The target is the putative catalytic core domain of a MazG nucleoside triphosphate pyrophosphohydrolase from Nitrospira; enzymes of this family cut nucleoside triphosphates to monophosphates, releasing pyrophosphate. The binder is a nanobody, a single antibody domain that grips mainly through three loops, CDR1, CDR2 and CDR3. Everything here, structures and outcomes alike, is computed rather than measured, so real binding may differ from what is described.

Target sequence: MDANELSVVRGLINEAGRWHRESIAAHERGDDVGFNHAQEMFLRFGERINEMLGMTPPNWDEVVRLSEELSSATPKSL
Starting binder sequence: EVQLVESGGGVVQPGGSLRLSCVASRIDVSRNAMAWYRQTPGNQRDWLATIPIFGTKLYADSVKGRFTVSRDNAKNTVYLQMNSLRPEDTALYYCRDKKNGYWGQGTLVTVSS

Predicted starting complex, target first:
Amino acid sequence: MDANELSVVRGLINEAGRWHRESIAAHERGDDVGFNHAQEMFLRFGERINEMLGMTPPNWDEVVRLSEELSSATPKSL
Amino acid sequence: EVQLVESGGGVVQPGGSLRLSCVASRIDVSRNAMAWYRQTPGNQRDWLATIPIFGTKLYADSVKGRFTVSRDNAKNTVYLQMNSLRPEDTALYYCRDKKNGYWGQGTLVTVSS
């Protein structure tokens, strides 16, 4: 995987992580619409990540794990 | 139209266990967050547990450590394993499709000596 492909995958993992955290926040405030939207957005980015990383079948737990690693090591700027 | 059918309710002694099932049709439980609620007479439905599409299963404090939500994608079914049951767990139990907001008809759990 070249440097450009790594950059794209990192961006997708950061986006999936943002939607993972948003789904938790929406749950905590009782926002079912926001929760459902965040879950759907995670699926969208997660499917791209699984495809690029060749995860067959899809591995959603790995996507969450990678997003948590990036969030703790190098948070995405706003 | 989404249909949700709960089953597995019954009468059990305090300290006992039950497993509730929620069989879904016209939605895919692997691609939709599902939740369990319960209701006692004269009260609002109380949220108990959510099994999201991904990530951590979520539980109300009142059931954490005693109840476990799970799913079987091959059977399109969500489960609520209830352990260490107490008389205050007596209620009508519902599953809910969080995406569309549909409710099942409920299954009655009675915890009584």

Residues are numbered sequentially along each chain. In the modelled starting complex, the nanobody sits on a helical surface of the target. Its CDR3 supplies positive charge: Arg96 and Lys98 form salt bridges with target Asp32, and Lys99 forms one with target Glu40. Lys98 also lies against target Phe35 and makes a backbone hydrogen bond to target Asn36. From CDR2, Ile53 makes a backbone hydrogen bond to target Gln39, Phe54 rests on target Phe42 and Trp60, and Leu58 meets target His27, as does framework Trp47. In CDR1, Ala33 touches target Phe35 and Arg31 pairs with target Glu47. This design is the first reference; each mutant below is compared with the best design so far.

Q: The first mutant combines T50F and P52L in CDR2 with R96K in CDR3. In the reference, Thr50 and Pro52 only graze target Phe35, Pro52 also brushes target Gln39, and Arg96 holds its salt bridge with target Asp32. What are these substitutions likely to do to binding?

A: Likely diminish it. The mutant ranks below the reference, and the model no longer settles on a trustworthy placement, so there are no new contacts to read. One possible factor is the bulk of phenylalanine at position 50, but the three changes can't be separated here. The starting design remains the reference.

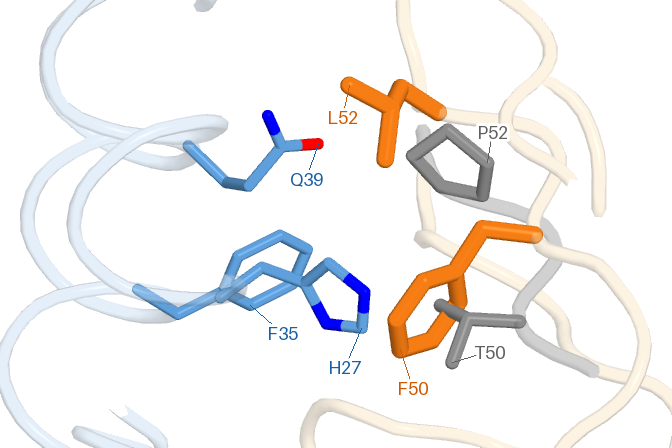
P52L and T50F near target residues His27, Phe35 and Gln39, with the old side chains gray, the new ones orange and the target's residues blue. Throughout, dashed lines are the polar contacts of just the one model drawn; some don't hold up in repeat predictions, and the text doesn't count them.

Q: True or false: D28T, P52L and I53L together would boost the binder's affinity for the target. Asp28, in CDR1, has no steady contact with the target; Pro52 grazes target Phe35 and Gln39; Ile53 lies on target Gln39 and makes a backbone hydrogen bond to it.

A: True, predicted affinity goes up. Leu52 now lies firmly against target Phe35 and Gln39, and Thr50, itself unchanged, gains a hydrogen bond and packing with target His27. Leu53 holds on more loosely than Ile53 did, and Thr28 still touches nothing steadily. The greasy leucine at 52 plausibly suits Phe35, though credit belongs to the trio as a whole. All three substitutions carry forward into the new reference.

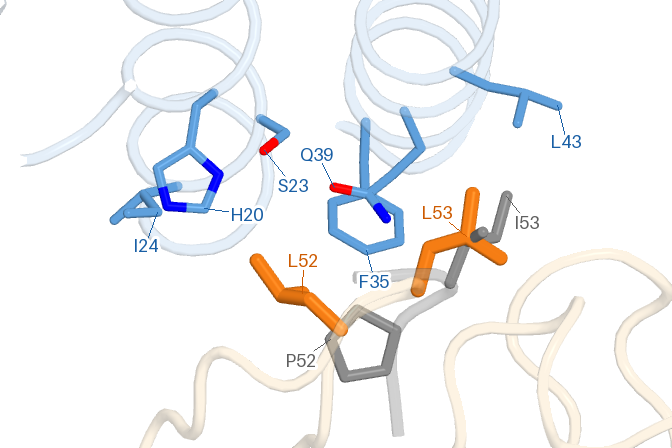
P52L and I53L beside target residues His20, Ser23, Ile24, Phe35, Gln39 and Leu43.

Q: Estimate whether K99T improves, impairs, or maintains binding. In the new reference, Lys99 in CDR3 no longer pairs with target Glu40 and makes only slight contact with target Asn36.

A: Likely impairs. The mutant ranks worse, even though Thr99 gains a backbone hydrogen bond to target Asn36 and Leu53 settles more closely on target Gln39. The contacts alone don't explain the loss. It may reflect the missing positive charge, since this part of the target carries acidic residues. Lys99 stays.

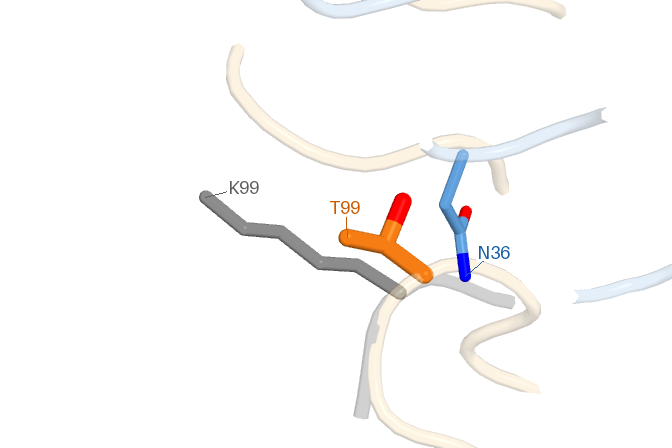
K99T beside target residue Asn36.

Q: Would you be able to tell me whether N32I, T56V and K98N damage the interface between this binder and the target? Asn32, in CDR1, has no steady contact. Thr56, in CDR2, both hydrogen-bonds to and packs against target His20. Lys98 has its salt bridge with target Asp32, its packing on target Phe35 and its backbone hydrogen bond to target Asn36.

A: Yes, binding likely suffers, and by a wide margin. The predicted complex becomes too uncertain to give reliable contacts. Asparagine has no charge with which to replace the lysine's salt bridge, which may matter most, but the three substitutions arrive together and the blame can't be divided. The reference is unchanged.

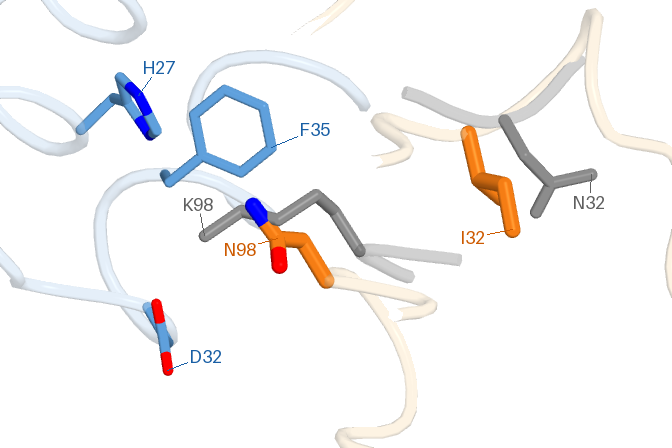
K98N and N32I near target residues His27, Asp32 and Phe35.

Q: How would K98P, on its own, change the binder's engagement with the target? It replaces the same Lys98, with its links to target Asp32, Phe35 and Asn36.

A: It weakens engagement severely, according to the model. No dependable pose survives. Proline brings neither the positive charge nor the long chain of lysine, so the salt bridge to Asp32 cannot form. Because this is a single substitution, the large loss can be assigned to position 98. Lys98 stays.

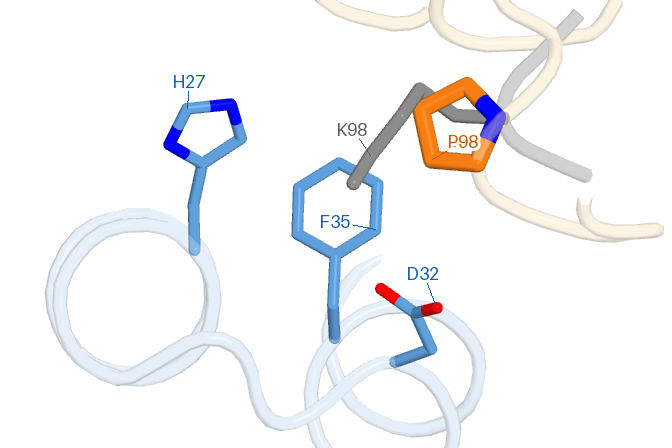
K98P near target residues His27, Asp32 and Phe35.

Q: What's T56Q likely to do to binding? Thr56 hydrogen-bonds to target His20 and packs against it.

A: Likely diminish it. Gln56 keeps both the hydrogen bond and the packing with His20, yet the mutant still ranks worse. The listed contacts therefore don't account for the drop; the larger side chain may simply fit less comfortably. Threonine is retained in the reference.

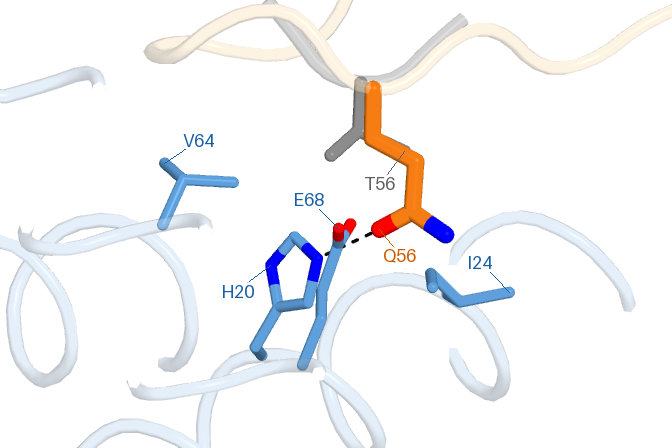
T56Q near target residues His20, Ile24, Val64 and Glu68.

Q: True or false: R31D, L58M and K98G would boost the binder's affinity for the target. Arg31, in CDR1, now only brushes target Leu43. Leu58, in CDR2, packs against target Ile24 and His27. Lys98 keeps its three-way hold on Asp32, Phe35 and Asn36.

A: False; predicted affinity goes down, and far down. The model can't place this mutant with any assurance. Glycine has no side chain to reach Asp32, and K98P has already shown that losing this lysine can be costly by itself. What R31D and L58M add remains unknown. None of the three is kept.

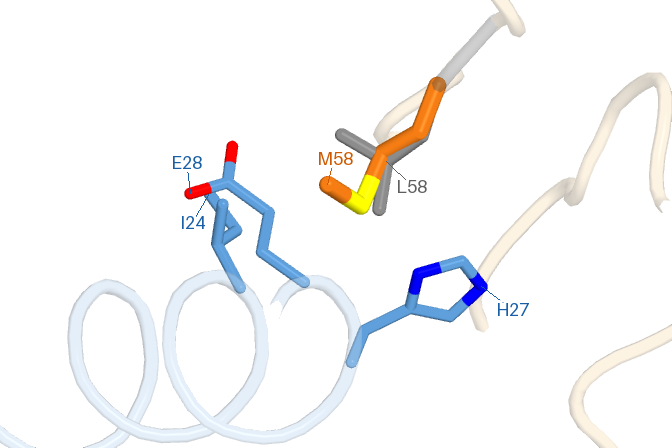
L58M near target residues Ile24, His27 and Glu28, with the mutant laid onto the earlier design's pose.

Q: Estimate whether T56I improves, impairs, or maintains binding. The residue replaced is again Thr56, with its hydrogen bond to and packing on target His20.

A: Likely impairs, and strongly. The prediction loses its confident arrangement. Isoleucine's side chain is purely hydrocarbon and cannot make the hydrogen bond to His20, which is a plausible reason for a heavier loss than with glutamine, which kept that bond. The reference holds.

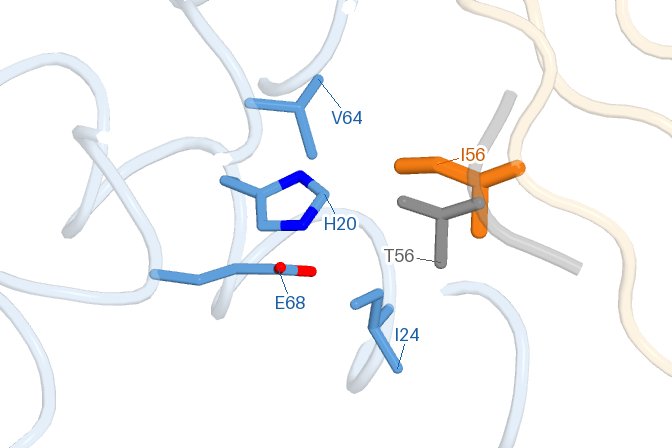
T56I near target residues His20, Ile24, Val64 and Glu68.

Q: Would you be able to tell me whether L52Y, F54L and L58M damage the interface between this binder and the target? All three are in CDR2: Leu52 packs on target Phe35 and Gln39, Phe54 on target Phe42, Leu43 and Trp60, and Leu58 on target Ile24 and His27.

A: Yes, binding likely suffers a great deal. No pose emerges that can be relied on, so the new contacts are unknown. F54L removes an aromatic ring that had faced target Phe42 and Trp60, which may contribute, but three contact residues change at once and none can be singled out. The reference stands.

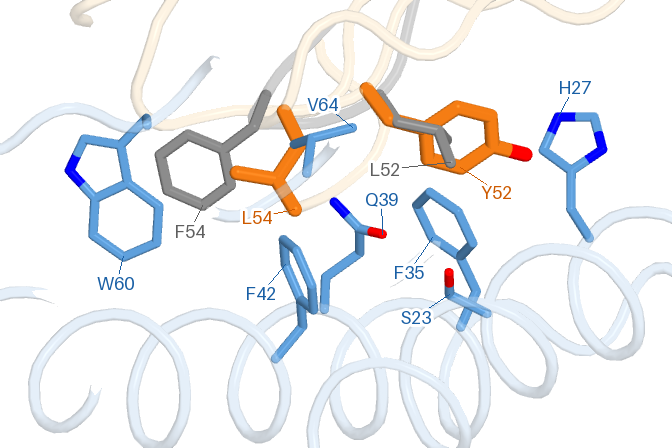
F54L and L52Y near target residues Ser23, His27, Phe35, Gln39, Phe42, Trp60 and Val64, with the mutant laid onto the earlier design's pose.

Q: How would L53K, F54Y and T56V together change the binder's engagement with the target? Leu53 lightly touches target Gln39 and Leu43, Phe54 packs on target Phe42, Leu43 and Trp60, and Thr56 hydrogen-bonds to and packs on target His20.

A: It weakens engagement, the model suggests. The binder shifts on the surface. Tyr54 now packs on Leu43 and Trp60 and hydrogen-bonds to target Glu47, and Val56 turns to Phe42 and Trp60. Lys53 merely brushes Leu43. Lys98 gains packing on target His27, while Leu58 loses its own. Valine cannot replace threonine's hydrogen bond to His20, a possible cost, though the trio's effects remain entangled. Nothing carries forward.

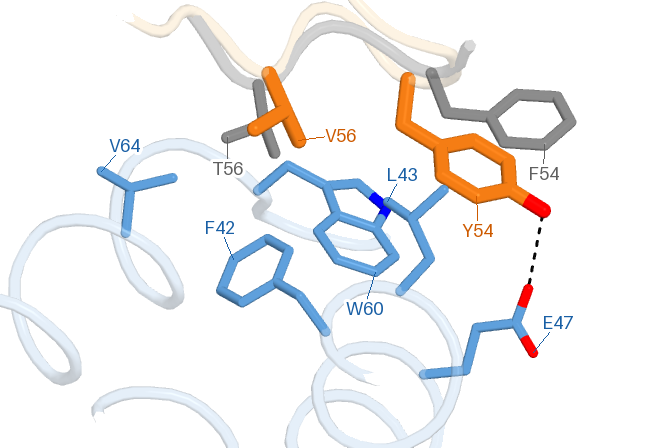
F54Y and T56V near target residues Phe42, Leu43, Glu47, Trp60 and Val64, with the old binder laid onto the new pose.

Q: What are L53P, T56P and K98L likely to do to binding? Leu53 has its light touch on target Gln39 and Leu43, Thr56 its hydrogen bond and packing with target His20, and Lys98 its salt bridge to target Asp32 plus its contacts with Phe35 and Asn36.

A: Likely diminish it, by a large margin. The modelled complex is too unsure to interpret. Leucine is greasy enough for Phe35 but has no charge for Asp32, which may be part of the trouble. The two prolines could also contribute, and this mutant doesn't separate them. The reference is unchanged.

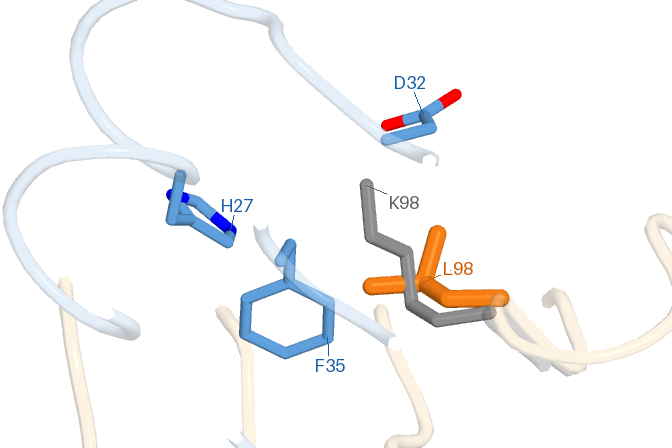
K98L near target residues His27, Asp32 and Phe35, with the mutant laid onto the earlier design's pose.

Q: True or false: T50V, L52I and K98L would boost the binder's affinity for the target. Thr50 hydrogen-bonds to and packs on target His27, Leu52 packs on target Phe35 and Gln39, and Lys98 holds Asp32, Phe35 and Asn36.

A: False; predicted affinity falls sharply. Again there is no pose to trust. Here two polar links are at risk, since valine lacks threonine's hydroxyl and leucine lacks lysine's charge. That fits the result without showing how much each matters, or whether L52I hurts at all. All three original residues stay.

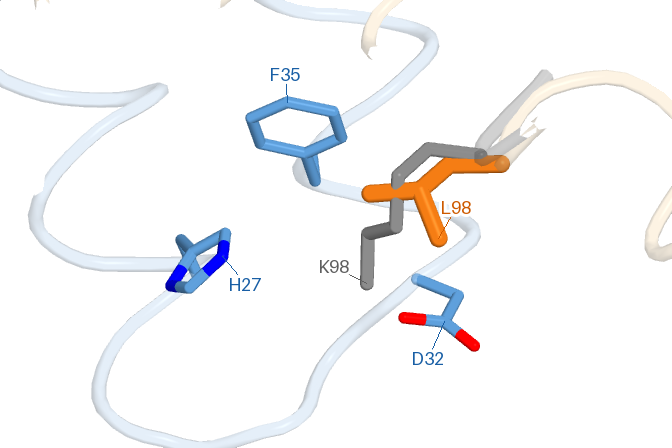
K98L near target residues His27, Asp32 and Phe35, from the mutant carrying T50V and L52I as well, laid onto the earlier design's pose.

Q: Estimate whether L52I, F54K and L58F improve, impair, or maintain binding. Leu52 packs on target Phe35 and Gln39, Phe54 on target Phe42, Leu43 and Trp60, and Leu58 on target Ile24 and His27.

A: Likely impair, and heavily. The model finds no firm arrangement. Placing a charged lysine where Phe54 meets a greasy, aromatic patch is a likely source of difficulty, but the other two substitutions could share in it. The reference remains as it was.

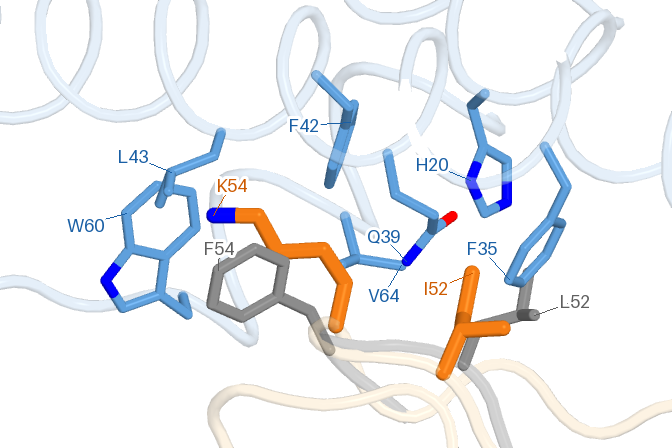
F54K and L52I near target residues His20, Phe35, Gln39, Phe42, Leu43, Trp60 and Val64, with the mutant laid onto the earlier design's pose.

Q: Would you be able to tell me whether F54Y, alone, damages the interface between this binder and the target? Phe54 packs on target Phe42, Leu43 and Trp60.

A: No, it likely benefits binding, and by a large margin. Tyr54 hydrogen-bonds to target His20 and packs on His20, Gln39, Phe42 and Val64. Leu53 also settles more firmly on Gln39 and Leu43. Tyrosine keeps the aromatic ring and adds a hydroxyl, which plausibly suits a spot where greasy and polar residues meet. F54Y carries forward, and the design bearing it becomes the reference.

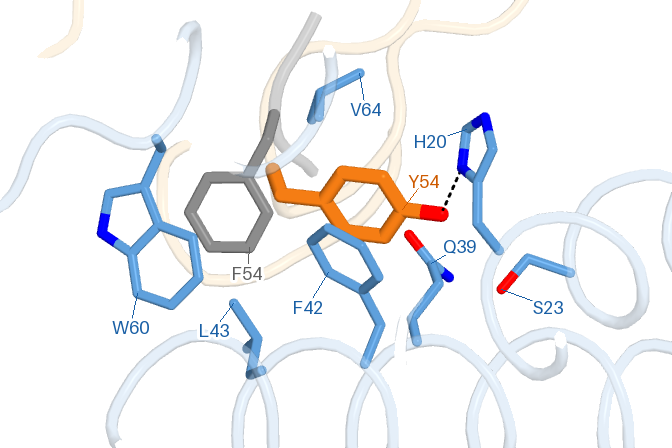
F54Y near target residues His20, Ser23, Gln39, Phe42, Leu43, Trp60 and Val64.

Q: How would K99S change the binder's engagement with the target? Lys99 still makes only slight contact with target Asn36.

A: It weakens engagement markedly, by prediction. Ser99 gains a backbone hydrogen bond to Asn36, and neighbouring Lys98 adds packing on target His27, so the visible contacts again fail to explain the loss. As with K99T, the missing positive charge is a reasonable suspect. Lys99 stays.

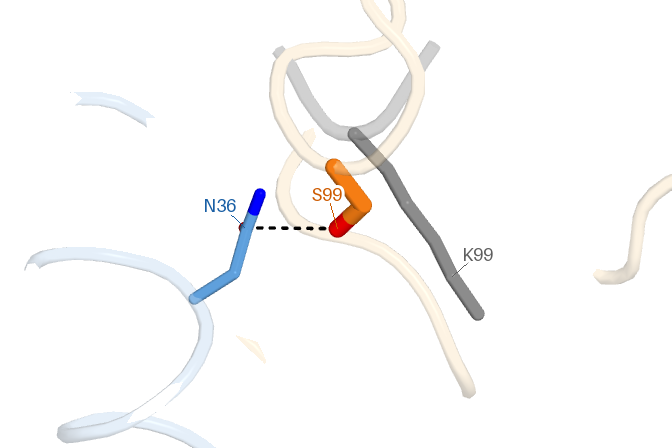
K99S beside target residue Asn36.

Q: What's L58Y likely to do to binding? Leu58 packs on target Ile24 and His27.

A: Likely diminish it, and severely. The mutant yields no pose worth reading in detail. Tyrosine is bulkier than leucine and carries a polar hydroxyl, so it may not fit the space that leucine fills beside Ile24. With only one substitution made, the loss belongs to position 58. Leucine is kept.

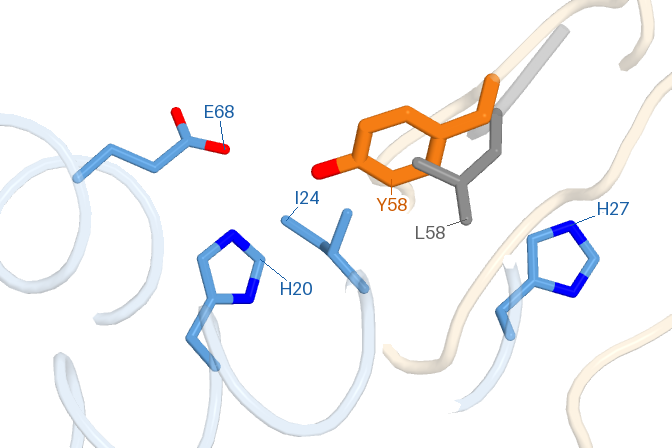
L58Y near target residues His20, Ile24, His27 and Glu68.

Q: True or false: L53H, Y54R and T56N would boost the binder's affinity for the target. Leu53 makes a backbone hydrogen bond to target Gln39 and packs on Gln39 and Leu43. Tyr54 has its hydrogen bond to target His20 and its packing on His20, Gln39, Phe42 and Val64. Thr56 now packs on His20.

A: False; predicted affinity drops steeply. The binder's placement becomes unreliable. Y54R exchanges an aromatic ring for a charged chain beside Phe42 and Val64, a plausible cause, but the three substitutions are not told apart. The reference keeps all its residues.

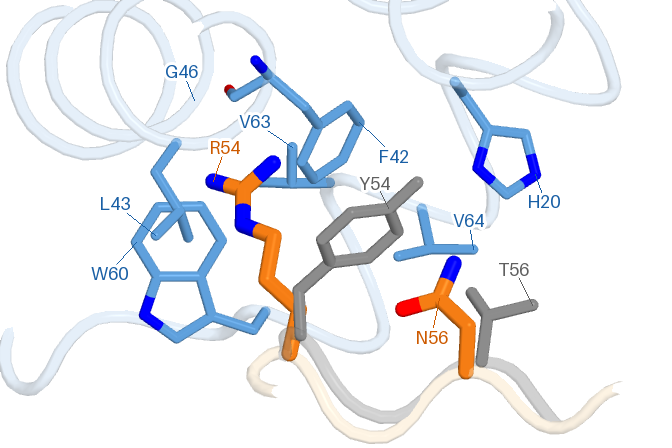
Y54R and T56N near target residues His20, Phe42, Leu43, Gly46, Trp60, Val63 and Val64, with the mutant laid onto the earlier design's pose.

The best design overall is the one that carries D28T, P52L, I53L and F54Y, and it is predicted to bind far better than the starting nanobody.

Final binder sequence: EVQLVESGGGVVQPGGSLRLSCVASRITVSRNAMAWYRQTPGNQRDWLATILLYGTKLYADSVKGRFTVSRDNAKNTVYLQMNSLRPEDTALYYCRDKKNGYWGQGTLVTVSS

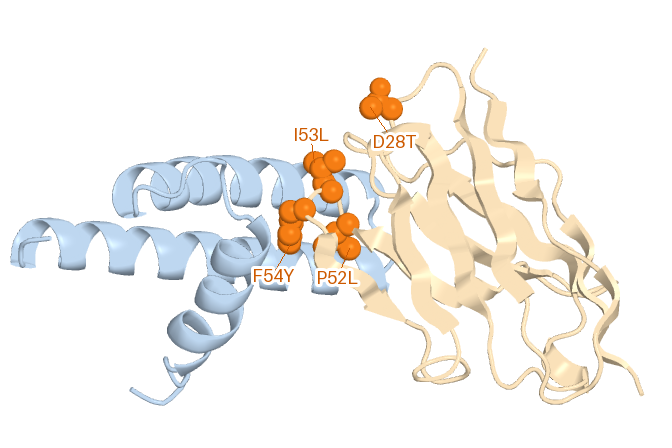
The whole final complex, with the target pale blue, the binder pale orange and the side chains that differ from the start shown as orange spheres.

What does this target want from a binder? The predictions favor a CDR2 that matches a surface where greasy and polar residues mix. Position 54 wants an aromatic ring with a hydroxyl: tyrosine alone brings a large predicted gain over phenylalanine, while the mutants with leucine, lysine or arginine there all fare far worse, though always alongside other changes. Leucine at 52 packs on target Phe35 and Gln39, and leucine at 53 on Gln39 and Leu43; both arrived in a favorable trio, so their separate worth is unproven. Leucine also suits 58, against Ile24 and His27, where tyrosine alone is strongly disfavored. Threonine suits 56, beside His20: glutamine and isoleucine each lose on their own, isoleucine more heavily. Threonine at 50 reaches His27, but its replacements were tried only in company.

CDR3 should bring positive charge to the target's acidic residues. Lys98 seems central, bonded to Asp32 and Asn36 and resting on Phe35; proline there is very costly by itself, and every mixed mutant lacking this lysine also falls far behind. Keeping Lys99 is favored too, although its contacts don't show why. Arg96 also pairs with Asp32, but the one test of lysine there came with other changes.

The predictions therefore advise against removing charge at 98 or 99, putting charge in place of the ring at 54, or swapping the leucine at 58 for tyrosine. They also caution against judging by contacts alone: T56Q kept its contacts, and K99T and K99S gained some, yet all three rank lower.